Nanobody design against the Spo0E like sporulation regulatory protein

The target is the Spo0E like sporulation regulatory protein, with this sequence: MSSLSIVNKTQEIYPSSLEKIEKKRKQLFHTAKTYGIYAPETLRCSRELDLLIVEFQEKCLSVQIDS

The starting nanobody, numbered sequentially along its chain, is: QVQLVESGGGSVQAGGSLRLSCAASGVTFSIEIMGWFRQAPGKQREFVAAILTRLDMPYYADSVKGRFTITRDNAKNTMYLQMDSLKPEDTAVYYCNAVRLTPSGEPYQYWGQGTQVTVSS

A model of the two together, with the target as the first chain:
Amino acid sequence: MSSLSIVNKTQEIYPSSLEKIEKKRKQLFHTAKTYGIYAPETLRCSRELDLLIVEFQEKCLSVQIDS
Amino acid sequence: QVQLVESGGGSVQAGGSLRLSCAASGVTFSIEIMGWFRQAPGKQREFVAAILTRLDMPYYADSVKGRFTITRDNAKNTMYLQMDSLKPEDTAVYYCNAVRLTPSGEPYQYWGQGTQVTVSS
């Protein structure tokens, strides 16, 4: 598969994962602005985003392995 | 054990530039924030710049905005501070800082040993 084809396939399969990541990124930006980047709320939000990104990356690797 | 190693400090004349680097080694988990603090003689340590690693977005103290640029190489857990238009007031020991969460959610900070930056008139 081409790089473009792989990207399109993952977007079709995992659209909720991308939406969750984008929503969490916006939340992290707002939280950092409101409470400061070192605040517990910001650190927790940052960790939640990291977990979503890892989950998405693992799904993408699974698609590549199956091809 | 996480270790932070700073490099790139030195002496320059006012208006000059320096580029600081901070390499994080021993990291097997996410670092949430990487940043720079500085301490001039007789003063308290102050915030300079930081990146929330997952946004890859920089934050700056007002005193350095427009002159300093913080960037990060995510693949290497290495952070850079490009310091342009340096002033004598920027003379300080610069410390690399990293913040992570333990598995239980507790924040934990790591500090480098510092690198001297001297800006002469």

Computation, not experiment, underlies every structure and every effect on binding described here.

Incorporating Met57Arg in the binder's CDR2 is predicted to reduce affinity. Neither the starting design nor this positively charged mutant settles into a reliable pose, so contacts cannot explain the difference. The starting design remains the current lead.

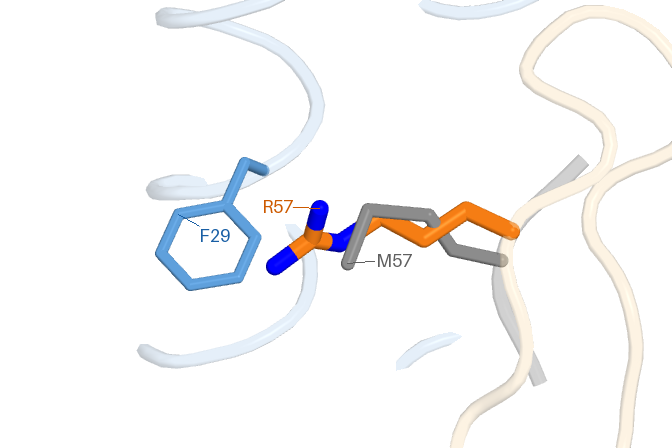
Met57Arg near target Phe29, with the old side chain in gray, the new one in orange and target residues in blue. Only one of the repeated predictions is pictured each time, with dashes for its possible hydrogen bonds; the text counts only contacts that most of the models share.

Modelling Leu101Val in CDR3 suggests better binding to the target. A well-defined pose emerges, with Val101 against the helical target residues Leu43 and Arg47. The shorter hydrophobic side chain may fit there more easily, though leucine offers no dependable pose for comparison. This mutant becomes the current lead.

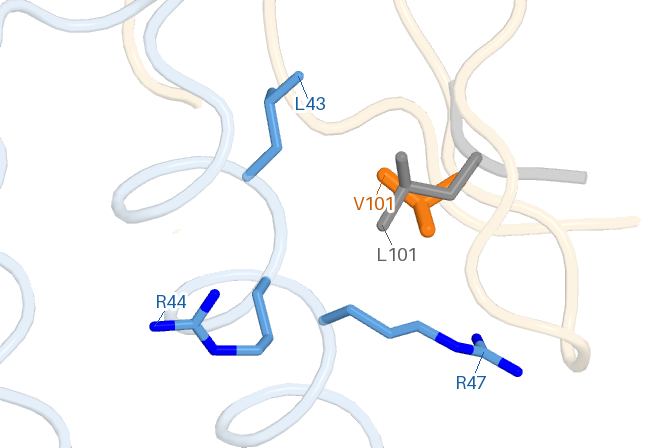
Leu101Val with target Leu43, Arg44 and Arg47.

If the binder undergoes Leu55Ile in CDR2, its complex is expected to form less readily. Leu55 rests against Arg25, Leu28 and Phe29 on a target helix, whereas the mutant's pose is uncertain. The two side chains are equally large, so shape presumably matters in this setting. Leu55 stays.

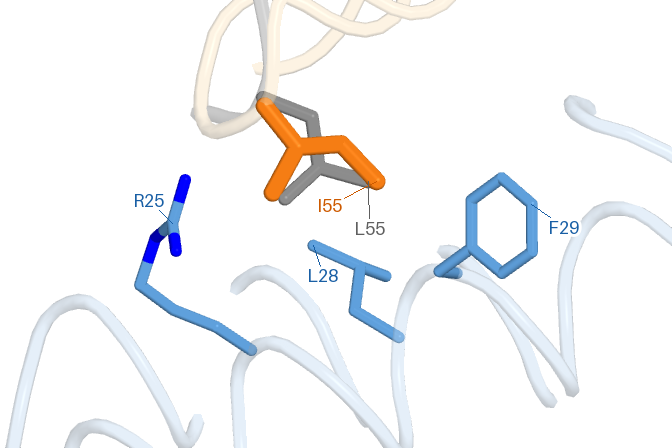
Leu55Ile with target Arg25, Leu28 and Phe29.

What Ile33Leu, Leu55Phe and Thr102Tyr together do to predicted binding is weaken it greatly. In the current lead, Ile33 of CDR1 contacts target Ile37, Tyr38 and Leu43, Leu55 covers its helical patch, and Thr102 of CDR3 only grazes target Arg47. The mutant has no reliable pose. No single replacement can be blamed, and none is kept.

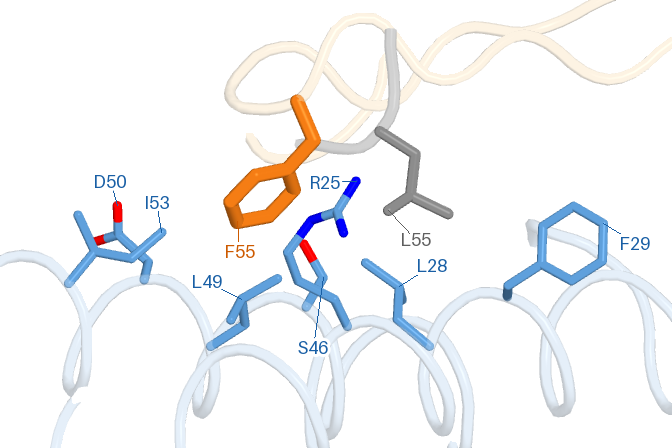
Leu55Phe with target residues including Arg25, Leu28 and Phe29.

The combination of Leu55Pro, Tyr59Asn and Val101Ile is expected to weaken the complex severely. It alters the binder's contacts with the target's Phe29 patch, Ile37 and Leu43, respectively, and the pose becomes uncertain. Proline constrains the backbone and asparagine gives up an aromatic surface, but their effects cannot be separated from that of Ile101. The current lead stands.

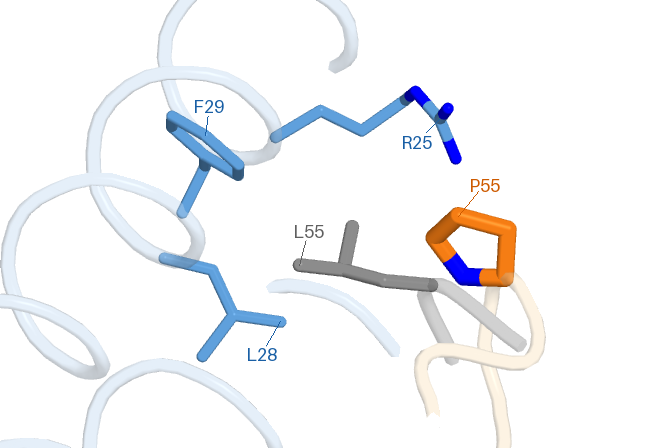
Leu55Pro, laid onto the earlier design's pose, with target Arg25, Leu28 and Phe29.

The Leu55Thr mutant is predicted to bind the target far worse, and it has no well-defined pose. Threonine is smaller and more polar than leucine, so it probably covers target Leu28, Phe29 and the aliphatic stem of Arg25 poorly. Leu55 is retained.

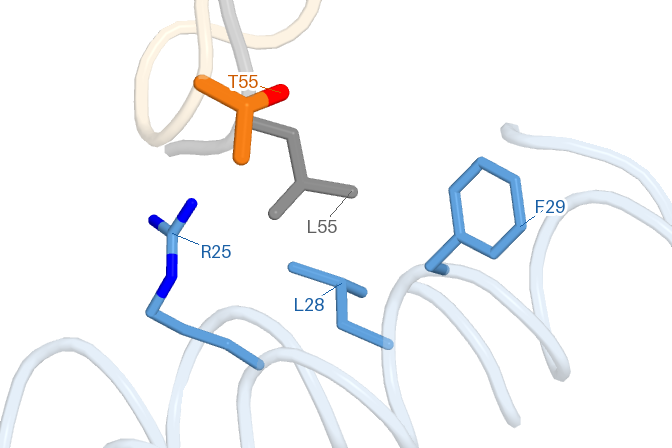
Leu55Thr, laid onto the earlier design's pose, with target Arg25, Leu28 and Phe29.

Incorporating Glu32Asn in CDR1 is predicted to boost affinity. Glu32 hydrogen-bonds to target Ser46 but brings its negative charge close to target Asp50. Neutral Asn32 hydrogen-bonds to both, plausibly turning a repulsion into an attraction. Elsewhere in the binder, the Pro103 backbone gains a hydrogen bond to target Arg47, while Arg54 stops packing against Asp50. The replacement joins Val101 in the current lead.

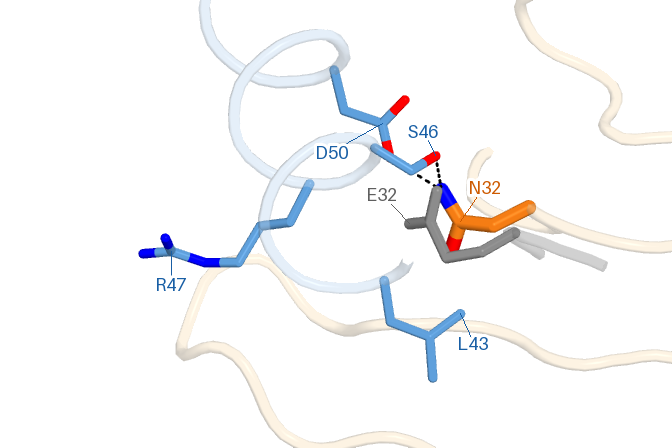
Glu32Asn with target Leu43, Ser46, Arg47 and Asp50.

Modelling Ile33Phe suggests much poorer binding. Ile33 nestles against the target's loop residues Ile37 and Tyr38 and its helical Leu43, and with phenylalanine the pose is no longer dependable. Both side chains are hydrophobic, so the likely difficulty is fitting a broad, rigid ring into that space. Ile33 stays.

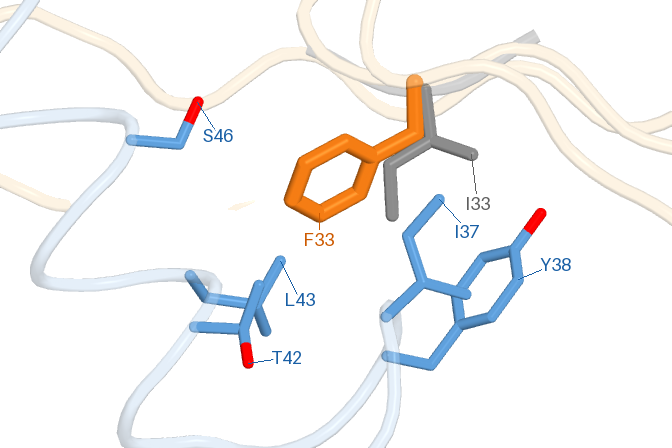
Ile33Phe with target residues including Ile37, Tyr38 and Leu43.

If the binder undergoes Ala50Phe, Leu52His and Pro107Tyr, the complex is expected to form far less readily. In the current lead's CDR2, Ala50 lightly touches target Ile37 and Tyr38, and Leu52 lies against target Leu28 and Thr42. Pro107 of CDR3 just reaches target Leu43. Three new aromatic rings leave no reliable pose, perhaps through crowding, although the cause is not isolated. All are dropped.

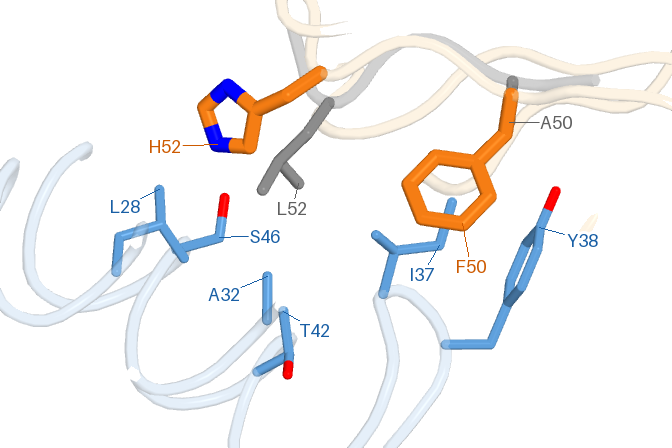
Leu52His and Ala50Phe, laid onto the earlier design's pose, with target residues including Leu28, Ile37, Tyr38 and Thr42.

What Arg54Gln, Leu55Ile and Met57Glu in CDR2 do to predicted binding is strengthen it. Arg54 forms a salt bridge with target Asp50 and lies against target Leu49 and Ile53. Gln54 gives up the salt bridge and the Ile53 contact, but hydrogen-bonds to target Asp50 and to both the side chain and backbone of Ser46, while packing against Leu28, Ser46 and Leu49. Its backbone hydrogen bond to target Arg25 persists. Ile55 and Glu57 touch the same target residues as their predecessors, which for Glu57 means Phe29.

Elsewhere, binder Tyr59 gains contact with target Ala32, Asn32 loses its packing against target Ser46, and Ile33 and Val99 lose target Leu43. The glutamine's hydrogen bonds are a plausible source of the gain, but the replacements arrive together. All three enter the current lead, including the isoleucine that fared worse on its own earlier.

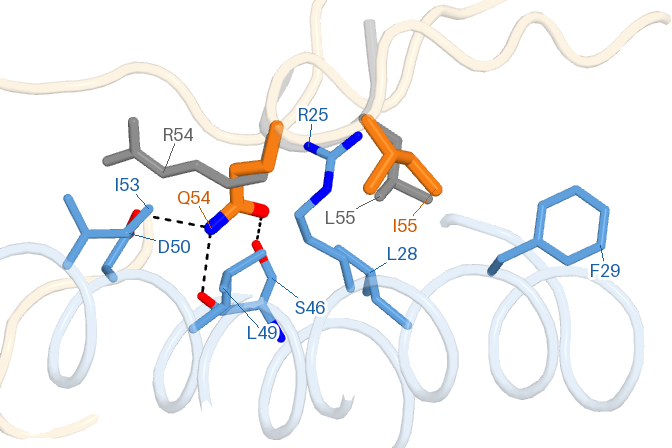
Arg54Gln and Leu55Ile with target residues including Arg25, Leu28, Phe29, Ser46 and Asp50.

Leu52Gly is expected to weaken the complex severely. Binder Leu52 now spans target Leu28 and Ile37, linking a helix to the adjoining loop, and without its side chain the pose is uncertain. Glycine probably leaves a hydrophobic gap and may also loosen CDR2. Leu52 stays.

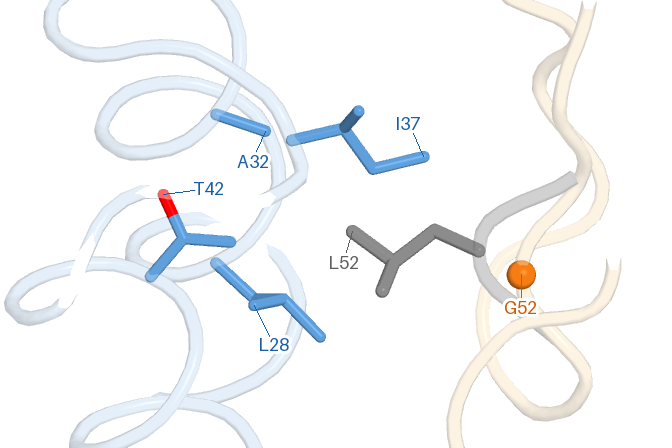
Leu52Gly, laid onto the earlier design's pose, with target Leu28, Ala32, Ile37 and Thr42.

The Glu57Ser mutant is predicted to bind about as well as the current lead. Glu57 lies against target Phe29, which the shorter serine hardly reaches. Neither that contact nor the negative charge appears to contribute much. With nothing gained, Glu57 remains.

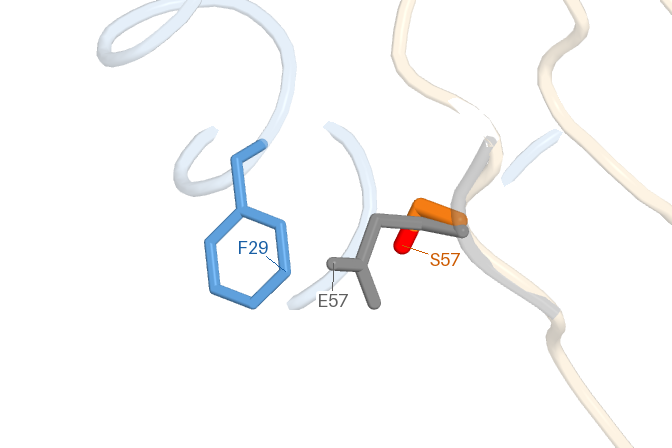
Glu57Ser with target Phe29.

Incorporating Tyr59Lys in CDR2 is predicted to reduce affinity. Tyr59 covers target Ala32 and Ile37, whereas lysine keeps only Ile37. A salt bridge appears between binder Glu57 and target Lys33, but evidently does not compensate. A flat ring seems to suit this nonpolar surface better than a flexible, charged chain, and Tyr59 is kept.

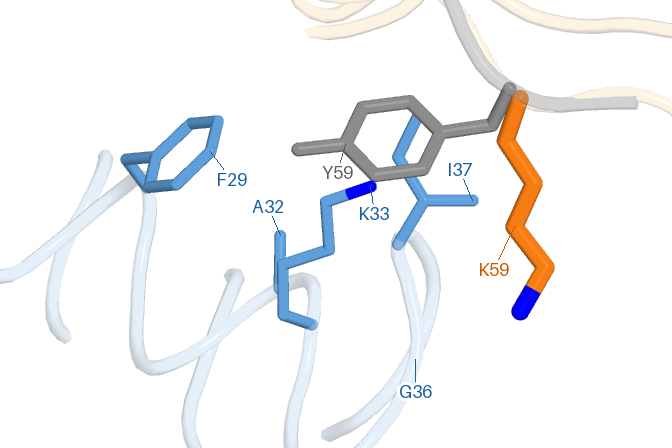
Tyr59Lys with target residues including Ala32, Lys33 and Ile37.

Modelling the reversion Ile55Leu suggests essentially unchanged binding. Both side chains contact target Arg25, Leu28 and Phe29. Binder Phe47 and Ala50 gain contact with target Ile37, and Asn97 hydrogen-bonds to target Tyr38, without a net benefit. Isoleucine therefore seems not to drive the gain from the triple replacement, and its earlier penalty apparently depends on the surrounding sequence. The current lead keeps Ile55.

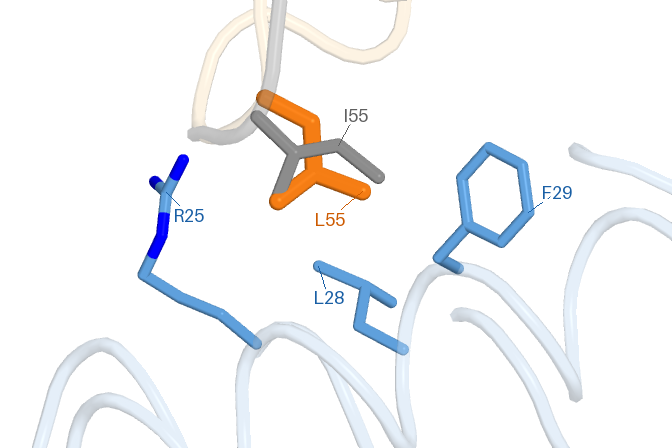
Ile55Leu with target Arg25, Leu28 and Phe29.

If the binder undergoes Val99Ile in CDR3, the complex is expected to form about as readily. Either residue sits against target Tyr38, and the extra carbon seems to be tolerated without finding a new partner. Val99 remains.

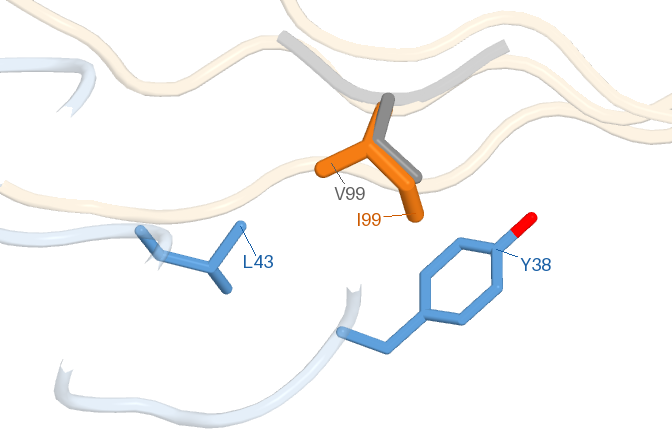
Val99Ile with target Tyr38 and Leu43.

What Asn97Tyr in CDR3 does to predicted binding is weaken it. Asn97 only brushes target Tyr38, while the tyrosine packs against it. The contacts do not explain this result, which shows that added contact need not help. Asn97 is retained.

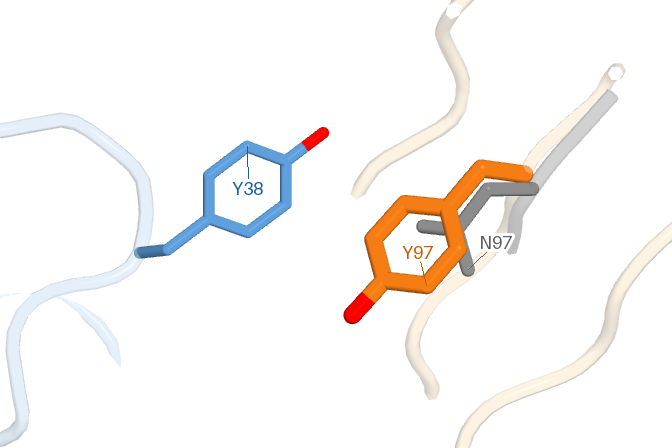
Asn97Tyr with target Tyr38.

Combining Ile51Thr, Leu52Phe and Ile55Val in CDR2 is expected to weaken the complex greatly. Binder Ile51 makes only glancing contact with target Ile37, but Leu52 and Ile55 both meet target Leu28 and its neighbors. The mutant has no dependable pose. Enlarging one of that pair while shrinking the other may spoil the fit, though Thr51 could also contribute. The current lead is unchanged.

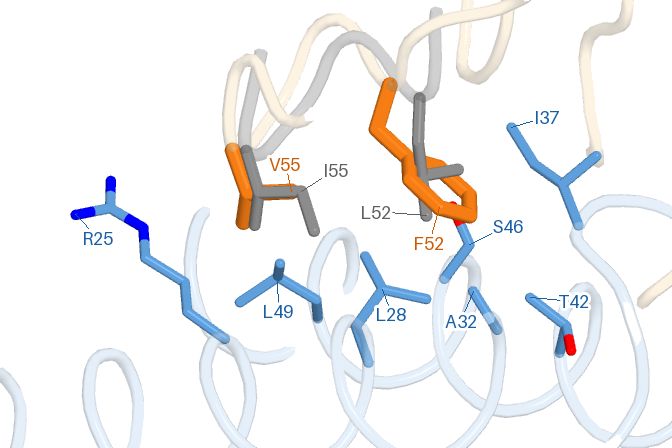
Leu52Phe and Ile55Val with target residues including Arg25, Leu28 and Ile37.

The mutant carrying Leu52Glu, Ser104Met and Gly105Asp is predicted to bind far worse. Glu52 keeps leucine's contacts with target Leu28 and Ile37 and adds a hydrogen bond to target Ser46, while binder Gln54 loses its packing against Leu28 and Ser46. In CDR3, positions 104 and 105 lose their faint contact with target Arg47. Binder Phe47 and Ala50 gain target Ile37, and Tyr59 gains target Lys33. Burying a charge among hydrophobic residues is a likely cost, but it is not tested alone. None of these replacements is kept.

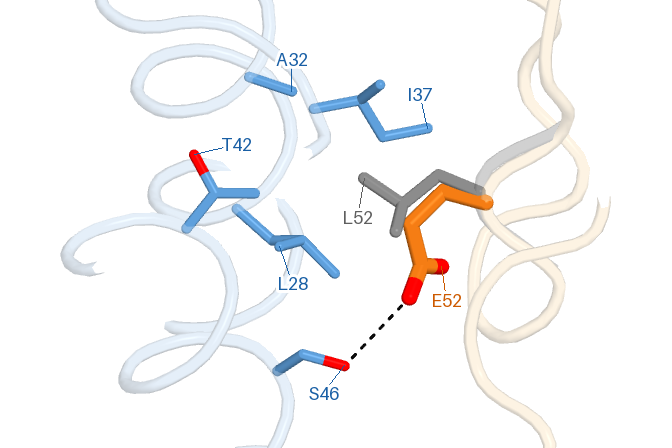
Leu52Glu with target residues including Leu28, Ile37 and Ser46.

The best design overall carries Glu32Asn, Arg54Gln, Leu55Ile, Met57Glu and Leu101Val. It has a confidently modelled interface and is predicted to bind far better than the starting nanobody. Its sequence is: QVQLVESGGGSVQAGGSLRLSCAASGVTFSINIMGWFRQAPGKQREFVAAILTQIDEPYYADSVKGRFTITRDNAKNTMYLQMDSLKPEDTAVYYCNAVRVTPSGEPYQYWGQGTQVTVSS

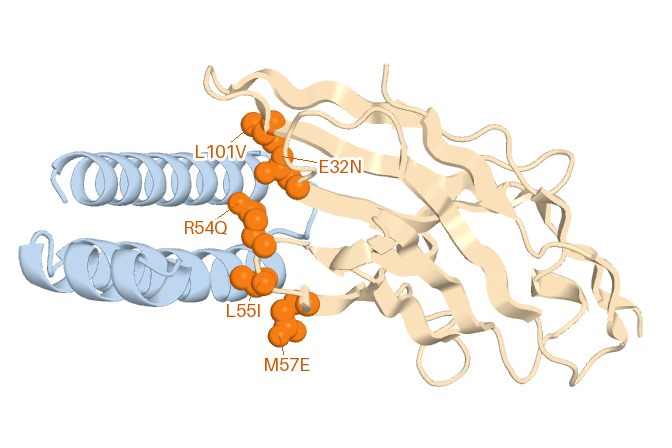
The whole final complex, with the target in pale blue, the binder in pale orange and side chains that differ from the start as orange spheres.

The predictions favor closely fitted, mostly aliphatic side chains over this target's hydrophobic surface. On the binder, that means Leu52 between target Leu28 and Ile37, leucine or isoleucine at 55 against target Arg25, Leu28 and Phe29, and Val101 against target Leu43 and Arg47. Target Tyr38 is surrounded by binder Ile33, Ala50, valine or isoleucine at 99, and the framework residues Phe37 and Phe47, the last two untested. Binder Tyr59 supplies a useful ring over target Ala32 and Ile37, while position 57 accepts glutamate or serine.

At target Ser46 and Asp50, the predictions favor neutral amides that can hydrogen-bond to both: binder Asn32, which is supported on its own, and Gln54, which is supported only in combination. They disfavor a binder acid beside target Asp50, aromatic rings at 33 or 97, glycine at 52, threonine at 55, lysine at 59 and, on the weaker evidence of an uncertain pose, arginine at 57. Every mutant that replaces Leu52 is predicted to bind far worse, so that residue is best left in place.